Side-chain swaps in a nanobody against a Thermococcus DUF3783 protein

The site on this DUF3783 domain-containing protein from Thermococcus mixes charged side chains with aromatic and aliphatic ones across a largely helical surface. A binder has to cover the nonpolar groups while leaving the charges either in water or beside a polar partner. All structures here are computed, and each verdict on binding is a prediction from the modeled interface, not a measurement.

Target sequence: MILVIGFEKEEFFKLKNILSEFKIYGVPEYCRDWVVEEVIEKAPSFKANTNWHWRKFILMHGIPNEKVKEVMKRIKLLGIPDVIFATTTPTSLTWKLEDLLNELIREDEYFRKLKEEKQKMNTFYLKIRKD

Starting nanobody: QVQLVETGGGLVQPGGSLRLSCTASGYSISYFTMNWVRQAPGKGLEWLSGINSDGSSTYYVDSVKGRFTISRDNAKNTLYLQMNSLQPDDTAVYFCAREMLRYSEGYRLAYWGQGTQVTVSS

Predicted structure:
């Protein structure tokens, strides 16, 4: 099962088309404070716009690891920037959806910072050495 | 190098209390959800509790609710587990762990220290 949050209607339509062999559902804003496991259980009944979050999320539940890589490849080919990919865990299933989304953003901030610091350090050393 | 070091275990009588600490080095825990897990003799790992990056949300397995309290001090890069009303079934090696929630093809680690032994015996 694939849950999507933060996508425009046109983007969600493209996601359904490229992922037609998967169960894919948009999560509405009223699920913000629901437990993730409840969101998963009720997902087939959702008929809602997912474009209520400033970040874009792909949450994968019960998908084998090799298929997860295939899903990520297909979505990346759509050229949609700044998508956060996650798989559910035994712990994250018990969380409120909003808490999970905030933690995903926090982790994304850490890894973006780490890349930026490495780039600055490399550029700085190269300039010193050429002088 | 990333390291997690658990301390505060020991021998305690039934009904007693212990406070476990886990100090991280090589990264800031302030960006991550942190967890306590345990392994009883001859059993697999059991998840006990989790706390989100800023400490605003905590989670517990039903068997420890009301007895165990997870907390964190991000300034000290340290995770805590207060354990009250300990019982013989709580005897285990206790570990802290970092959990990564997002999926990536890059380097992915759940760091586990050596653990700290807790023994509850009369």
């Amino acid at each position: 099962m694939i849950l999507v949050i933060g996508f425009e209607k046109e983007e969600f339509f493209k996601l359904k088309n490229i992922l037609s062999e998967f169960k894919i559902y948009g999560v509405p804003e009223y699920c913000r404070d629901w437990v993730v496991e409840e969101v998963i259980e009720k997902a087939p009944s959702f008929k809602a716009n997912t474009n209520w979050h400033w970040r874009k999320f792909i949450l994968m539940h019960g998908i084998p690891n090799e298929k997860v890589k295939e899903v990520m490849k297909r979505i990346k080919l759509l050229g949609i920037p700044d998508v956060i990919f996650a798989t559910t865990t035994p712990t994250s299933l018990t969380w409120k959806l909003e808490d999970l989304l905030n933690e995903l953003i926090r982790e994304d901030e850490y890894f973006r910072k780490l890349k930026e610091e490495k780039q600055k350090m490399n550029t700085f050393y190269l300039k010193i050495r050429k002088d | 190098q990333v390291q997690l070091v658990e301390t505060g275990g020991g021998l305690v009588q039934p009904g007693g209390s212990l406070r476990l600490s886990c100090t991280a080095s090589g990264y800031s825990i302030s960006y991550f959800t942190m967890n306590w897990v345990r392994q009883a003799p001859g059993k697999g790992l059991e998840w006990l509790s989790g706390i989100n990056s800023d400490g605003s949300s905590t989670y517990y397995v039903d068997s420890v609710k009301g007895r165990f309290t997870i907390s964190r001090d991000n300034a000290k890069n340290t995770l805590y587990l207060q354990m009250n009303s300990l019982q013989p079934d709580d005897t285990a090696v206790y570990f802290c762990a970092r959990e990564m929630l997002r999926y990536s093809e890059g380097y992915r680690l759940a760091y586990w220290g050596q653990g700290t032994q807790v023994t509850v015996s009369s």

Numbering is sequential along each chain and follows no antibody scheme. Every swap is in the binder, and each variant is compared with the parent, the best design up to that point.

Tyr103Asn, in CDR3, is disfavored by the calculation. The tyrosine lies against target Val68, Met72, Ala86 and Thr87, hydrogen-bonds to Asn65 and pairs its backbone with that of Phe85. The variant has no reliable pose, but asparagine is probably too short and polar to cover this patch.

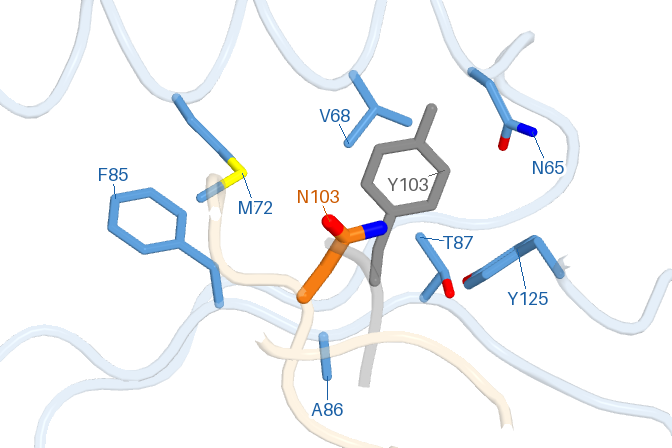
Tyr103Asn near target Asn65, Val68, Met72 and Phe85, with the old side chain gray, the new one orange and target residues blue. Each close-up shows one of several predicted models, with close polar atoms joined by dashes; the text follows the consensus of the predictions, so the two can differ.

Tyr59His, in CDR2, makes little difference and is not kept. Histidine takes over the contact with target Trp95, plausibly because it also offers a flat ring. The pose shifts, bringing binder Asn52 against that tryptophan and separating binder Tyr31 from target Arg106 and Lys113.

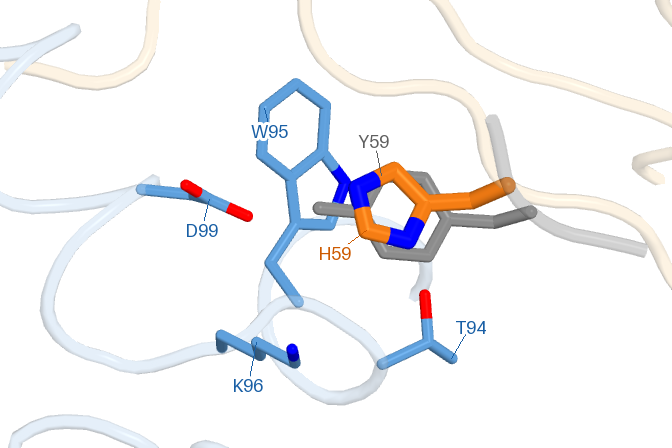
Tyr59His beside target Thr94, Trp95, Lys96 and Asp99.

The calculation disfavors Arg102Asp in CDR3. The arginine forms a salt bridge with target Asp108, rests against Glu107 and Phe111, and hydrogen-bonds to Glu107 through its backbone. No dependable pose emerges for aspartate, whose negative charge is likely repelled by these acidic neighbors.

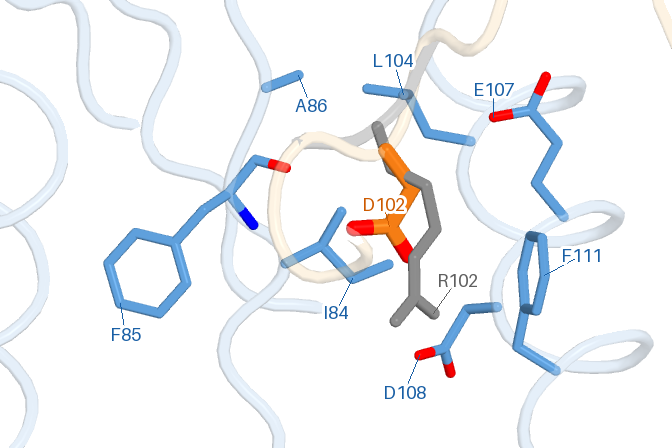
Arg102Asp with target Glu107, Asp108 and Phe111.

Arg102Lys is also disfavored, and its placement is uncertain. Lysine keeps the positive charge, so charge alone seems insufficient beside target Asp108 and Phe111 in this parent. Arginine's broad guanidinium group may supply support that the interface needs here.

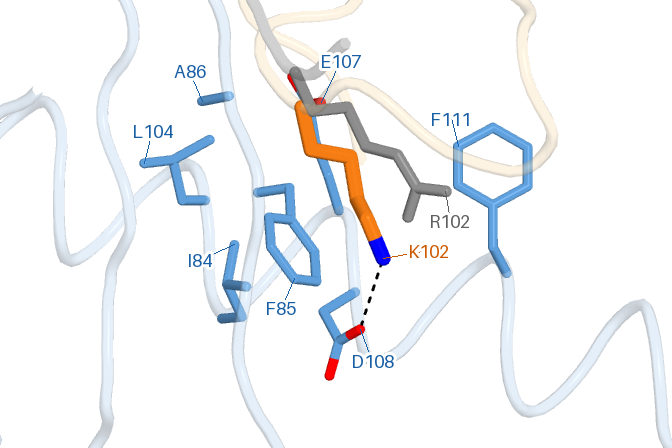
Arg102Lys with target Leu104, Glu107, Asp108 and Phe111.

Glu105Met, further along CDR3, is disfavored. The glutamate only grazes target Lys69, and the methionine variant cannot be placed with confidence. A weak charge attraction may be lost, but so slight a contact does not explain the result.

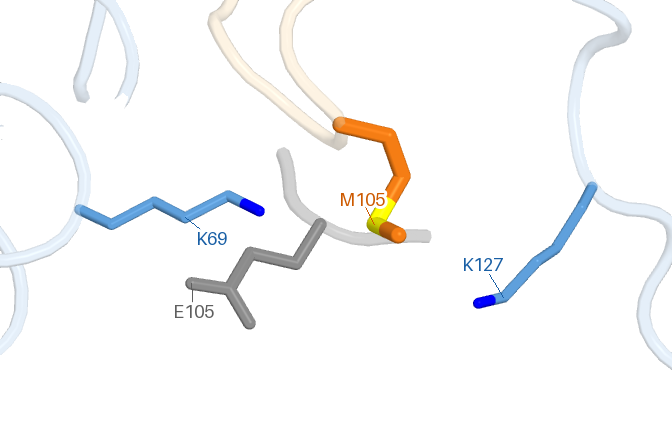
Glu105Met near target Lys69 and Lys127.

In CDR2, the calculation disfavors Ser53Arg. Serine hydrogen-bonds to target Glu103 through both backbone and hydroxyl. Although arginine complements the acid's charge, it gives no trustworthy pose, which suggests that this close arrangement needs a small side chain.

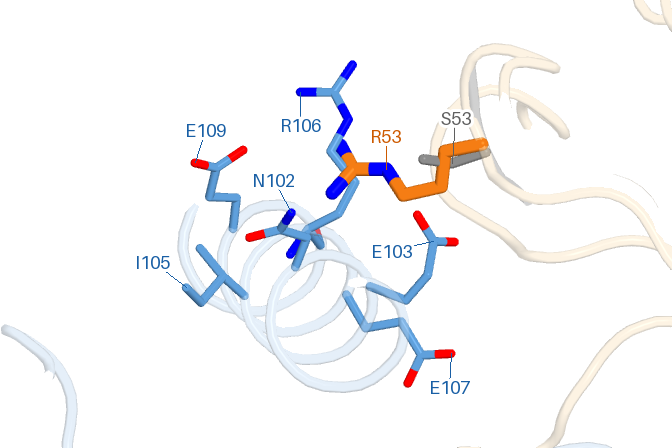
Ser53Arg laid onto the parent's pose, near target Glu103, Arg106 and Glu107.

Tyr59Glu is disfavored as well, with no settled pose. The swap removes the ring that meets target Trp95 and would put a negative charge near target Asp99. Either could account for the loss.

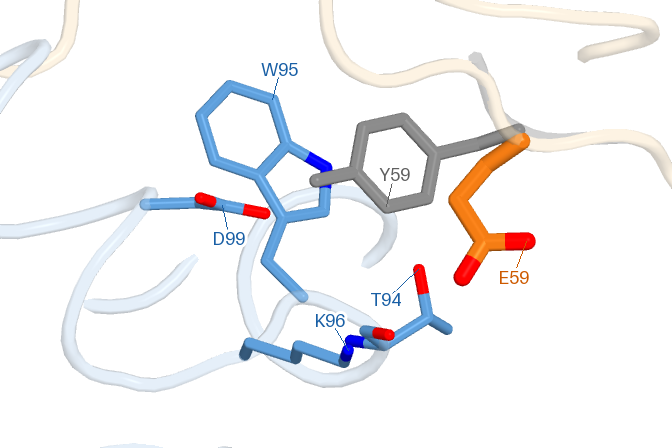
Tyr59Glu laid onto the parent's pose, near target Trp95, Lys96 and Asp99.

Phe32Tyr, in CDR1, is neither favored nor disfavored, so the parent stands. Phenylalanine contacts target Glu107, Tyr110 and Phe111, whereas tyrosine meets Trp95 in a shifted pose. Binder Tyr31 also moves to that tryptophan, and binder Arg98 gains a salt bridge with target Glu103. The tie is thus between different arrangements and does not show that the hydroxyl fits the original site.

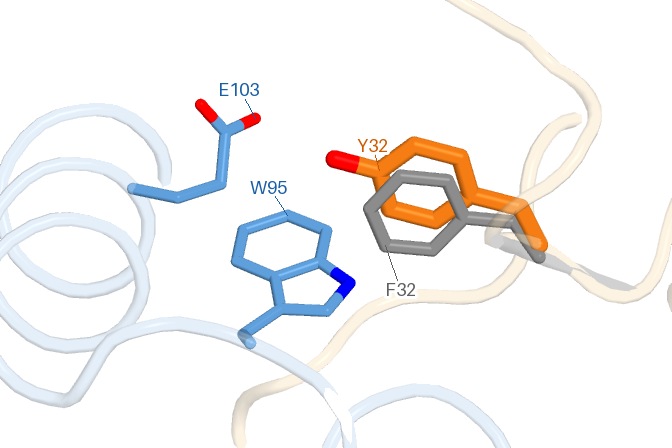
Phe32Tyr with target Trp95 and Glu103, the parent laid onto the new pose.

Arg108Lys, in CDR3, leaves the prediction about level and is not carried forward. Arginine only brushes target Thr87, while lysine hydrogen-bonds to its backbone and side chain and touches Thr89. These additions bring no clear benefit, perhaps because they replace bonds to water.

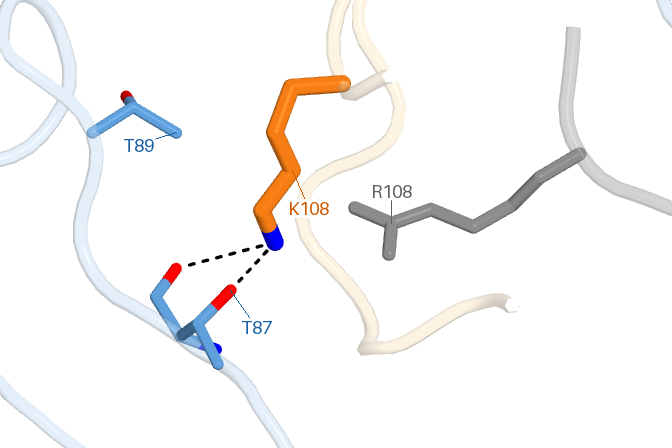
Arg108Lys with target Thr87 and Thr89, the parent laid onto the new pose.

The calculation is indifferent to Tyr59Leu, which is set aside. Leucine contacts target Thr94 in place of Trp95 as the binder repositions. Framework residues Val37 and Leu45 reach target Phe124, possibly offsetting the lost hydrogen bonds from binder Tyr31 and Thr33 to target Lys113 and Glu103.

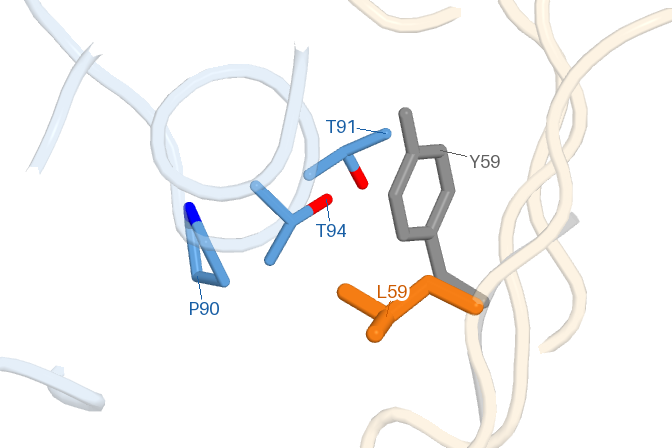
Tyr59Leu with target Pro90, Thr91 and Thr94, the parent laid onto the new pose.

Tyr59Ile is likewise neutral, and tyrosine stays. The pose shifts so that isoleucine lies against target Thr91 and Thr94, while binder Asn52 meets target Trp95. Position 59 appears to accept several uncharged side chains, although each rearranges the interface.

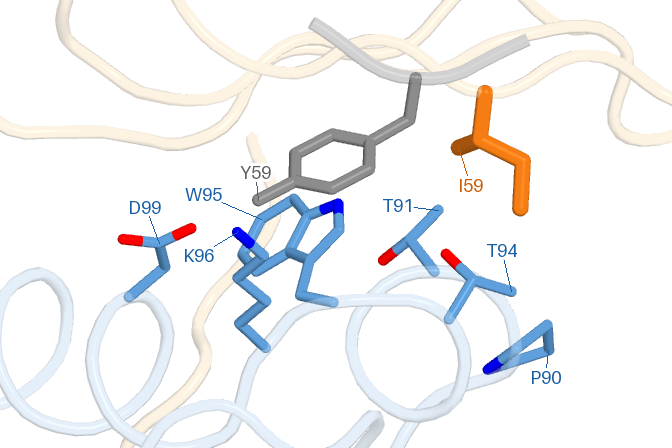
Tyr59Ile among target Thr91, Thr94 and Trp95.

Leu101Trp, in CDR3, is disfavored by the calculation. Leucine sits among target Trp95, Leu100, Glu103 and Glu107, with a backbone hydrogen bond to the last. The variant lacks a reliable pose, and the fused rings of tryptophan may be too bulky for this pocket.

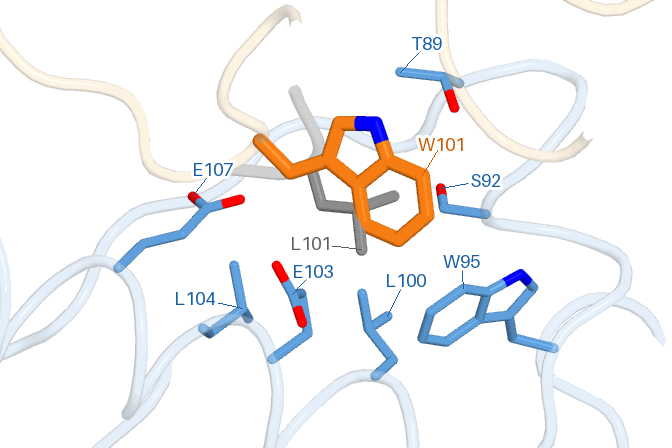
Leu101Trp among target Trp95, Leu100, Glu103 and Glu107.

Leu101Phe is favored and becomes the parent. Phenylalanine keeps the backbone bond and the contacts with target Trp95, Leu100 and Glu103, and also reaches Thr91, Ser92 and Leu104. A single ring probably fills the pocket better than leucine without the bulk of tryptophan. The gain comes despite lost links from binder Ser57 to target Asp99 (a hydrogen bond) and from binder Arg102 to target Asp108 (a salt bridge).

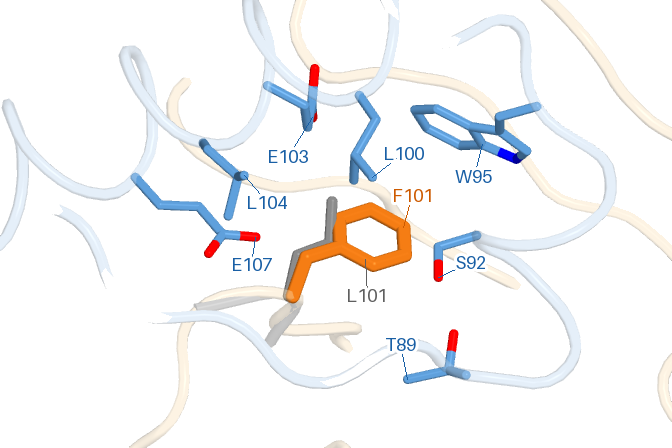
Leu101Phe among target Ser92, Trp95, Leu100 and Leu104.

On this new parent the calculation favors Ser57Lys, in CDR2, and the swap is kept. Both side chains make only marginal contact with target Asp99, but lysine's charge may attract the acid at a distance. Binder Arg102 also regains its salt bridge with target Asp108, while binder Tyr103 loses packing against target Phe85. The cause of the gain therefore need not be local.

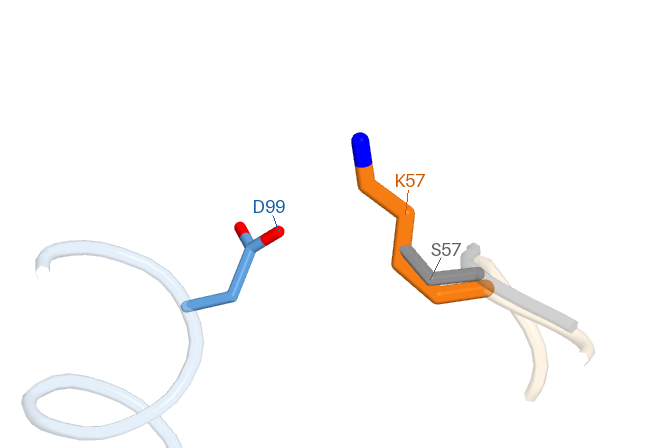
Ser57Lys beside target Asp99.

Arg102Lys, now made alongside Phe101 and Lys57, leaves the prediction essentially unchanged, and arginine is retained. Lysine reproduces the backbone bond to target Glu107, the salt bridge with Asp108 and the contact with Phe111. Since the same swap is disfavored in the starting design, better support elsewhere may make the shape of this cation less important.

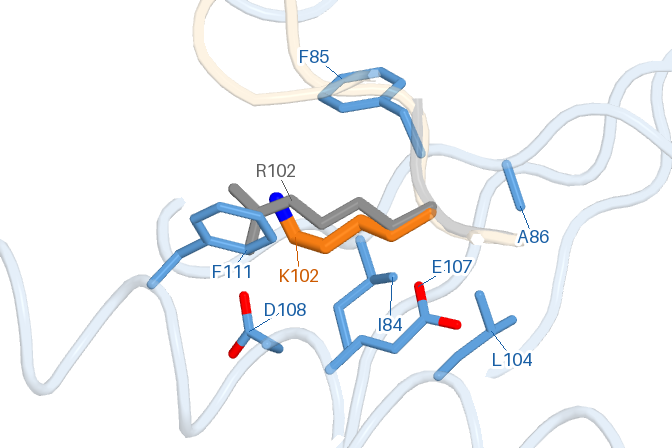
Arg102Lys beside target Glu107, Asp108 and Phe111.

Glu105Pro is favored and carried forward. Glutamate has no consistent target contact in this parent, whereas proline rests against target Met72. Nearby, binder Tyr103 recovers its packing with target Phe85, and binder Ser104 meets target Phe111. Proline may help by restricting the loop's backbone as well as through nonpolar contact. That would fit the poorer result for flexible methionine, though that swap is made on a different parent.

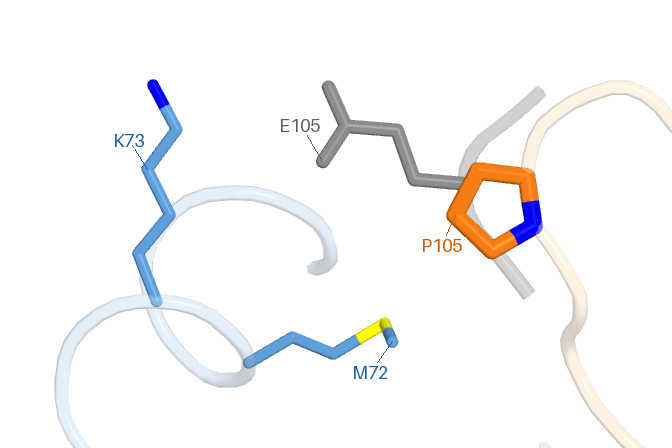
Glu105Pro beside target Met72 and Lys73.

The best design overall is Ser57Lys + Leu101Phe + Glu105Pro, which the calculation favors over the start by a large margin. Its interface is modeled with confidence, and in it binder Lys57 forms a salt bridge with target Asp99.

Final nanobody: QVQLVETGGGLVQPGGSLRLSCTASGYSISYFTMNWVRQAPGKGLEWLSGINSDGSKTYYVDSVKGRFTISRDNAKNTLYLQMNSLQPDDTAVYFCAREMFRYSPGYRLAYWGQGTQVTVSS

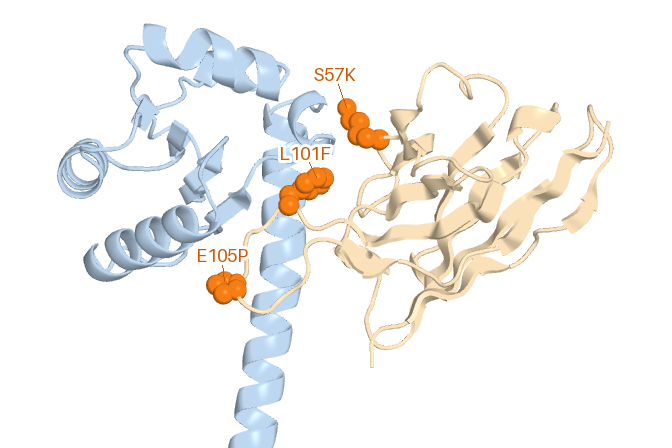
The final complex, with the target pale blue, the binder pale orange and the side chains that differ from the start as orange spheres.

For this target, the predictions favor an interface centered on CDR3. Binder position 101 does best with phenylalanine in the pocket by target Trp95 and Leu100, position 103 with tyrosine across target Val68, Met72 and the Phe85 strand, and position 105 with proline beside that methionine. The target's acids call for positive side chains at binder positions 102 and 57, facing target Asp108 and Asp99, and a small hydrogen-bond donor at binder position 53, facing target Glu103. Binder aromatics at 31 and 32 cover target Tyr110, while the more tolerant position 59 covers target Trp95.

The predictions weigh against acids at binder positions 59 and 102, oversized side chains such as arginine at 53 or tryptophan at 101, a short polar residue at 103, and methionine at 105. Even a conservative swap, such as lysine for arginine at 102, can be disfavored in one parent and tolerated in another.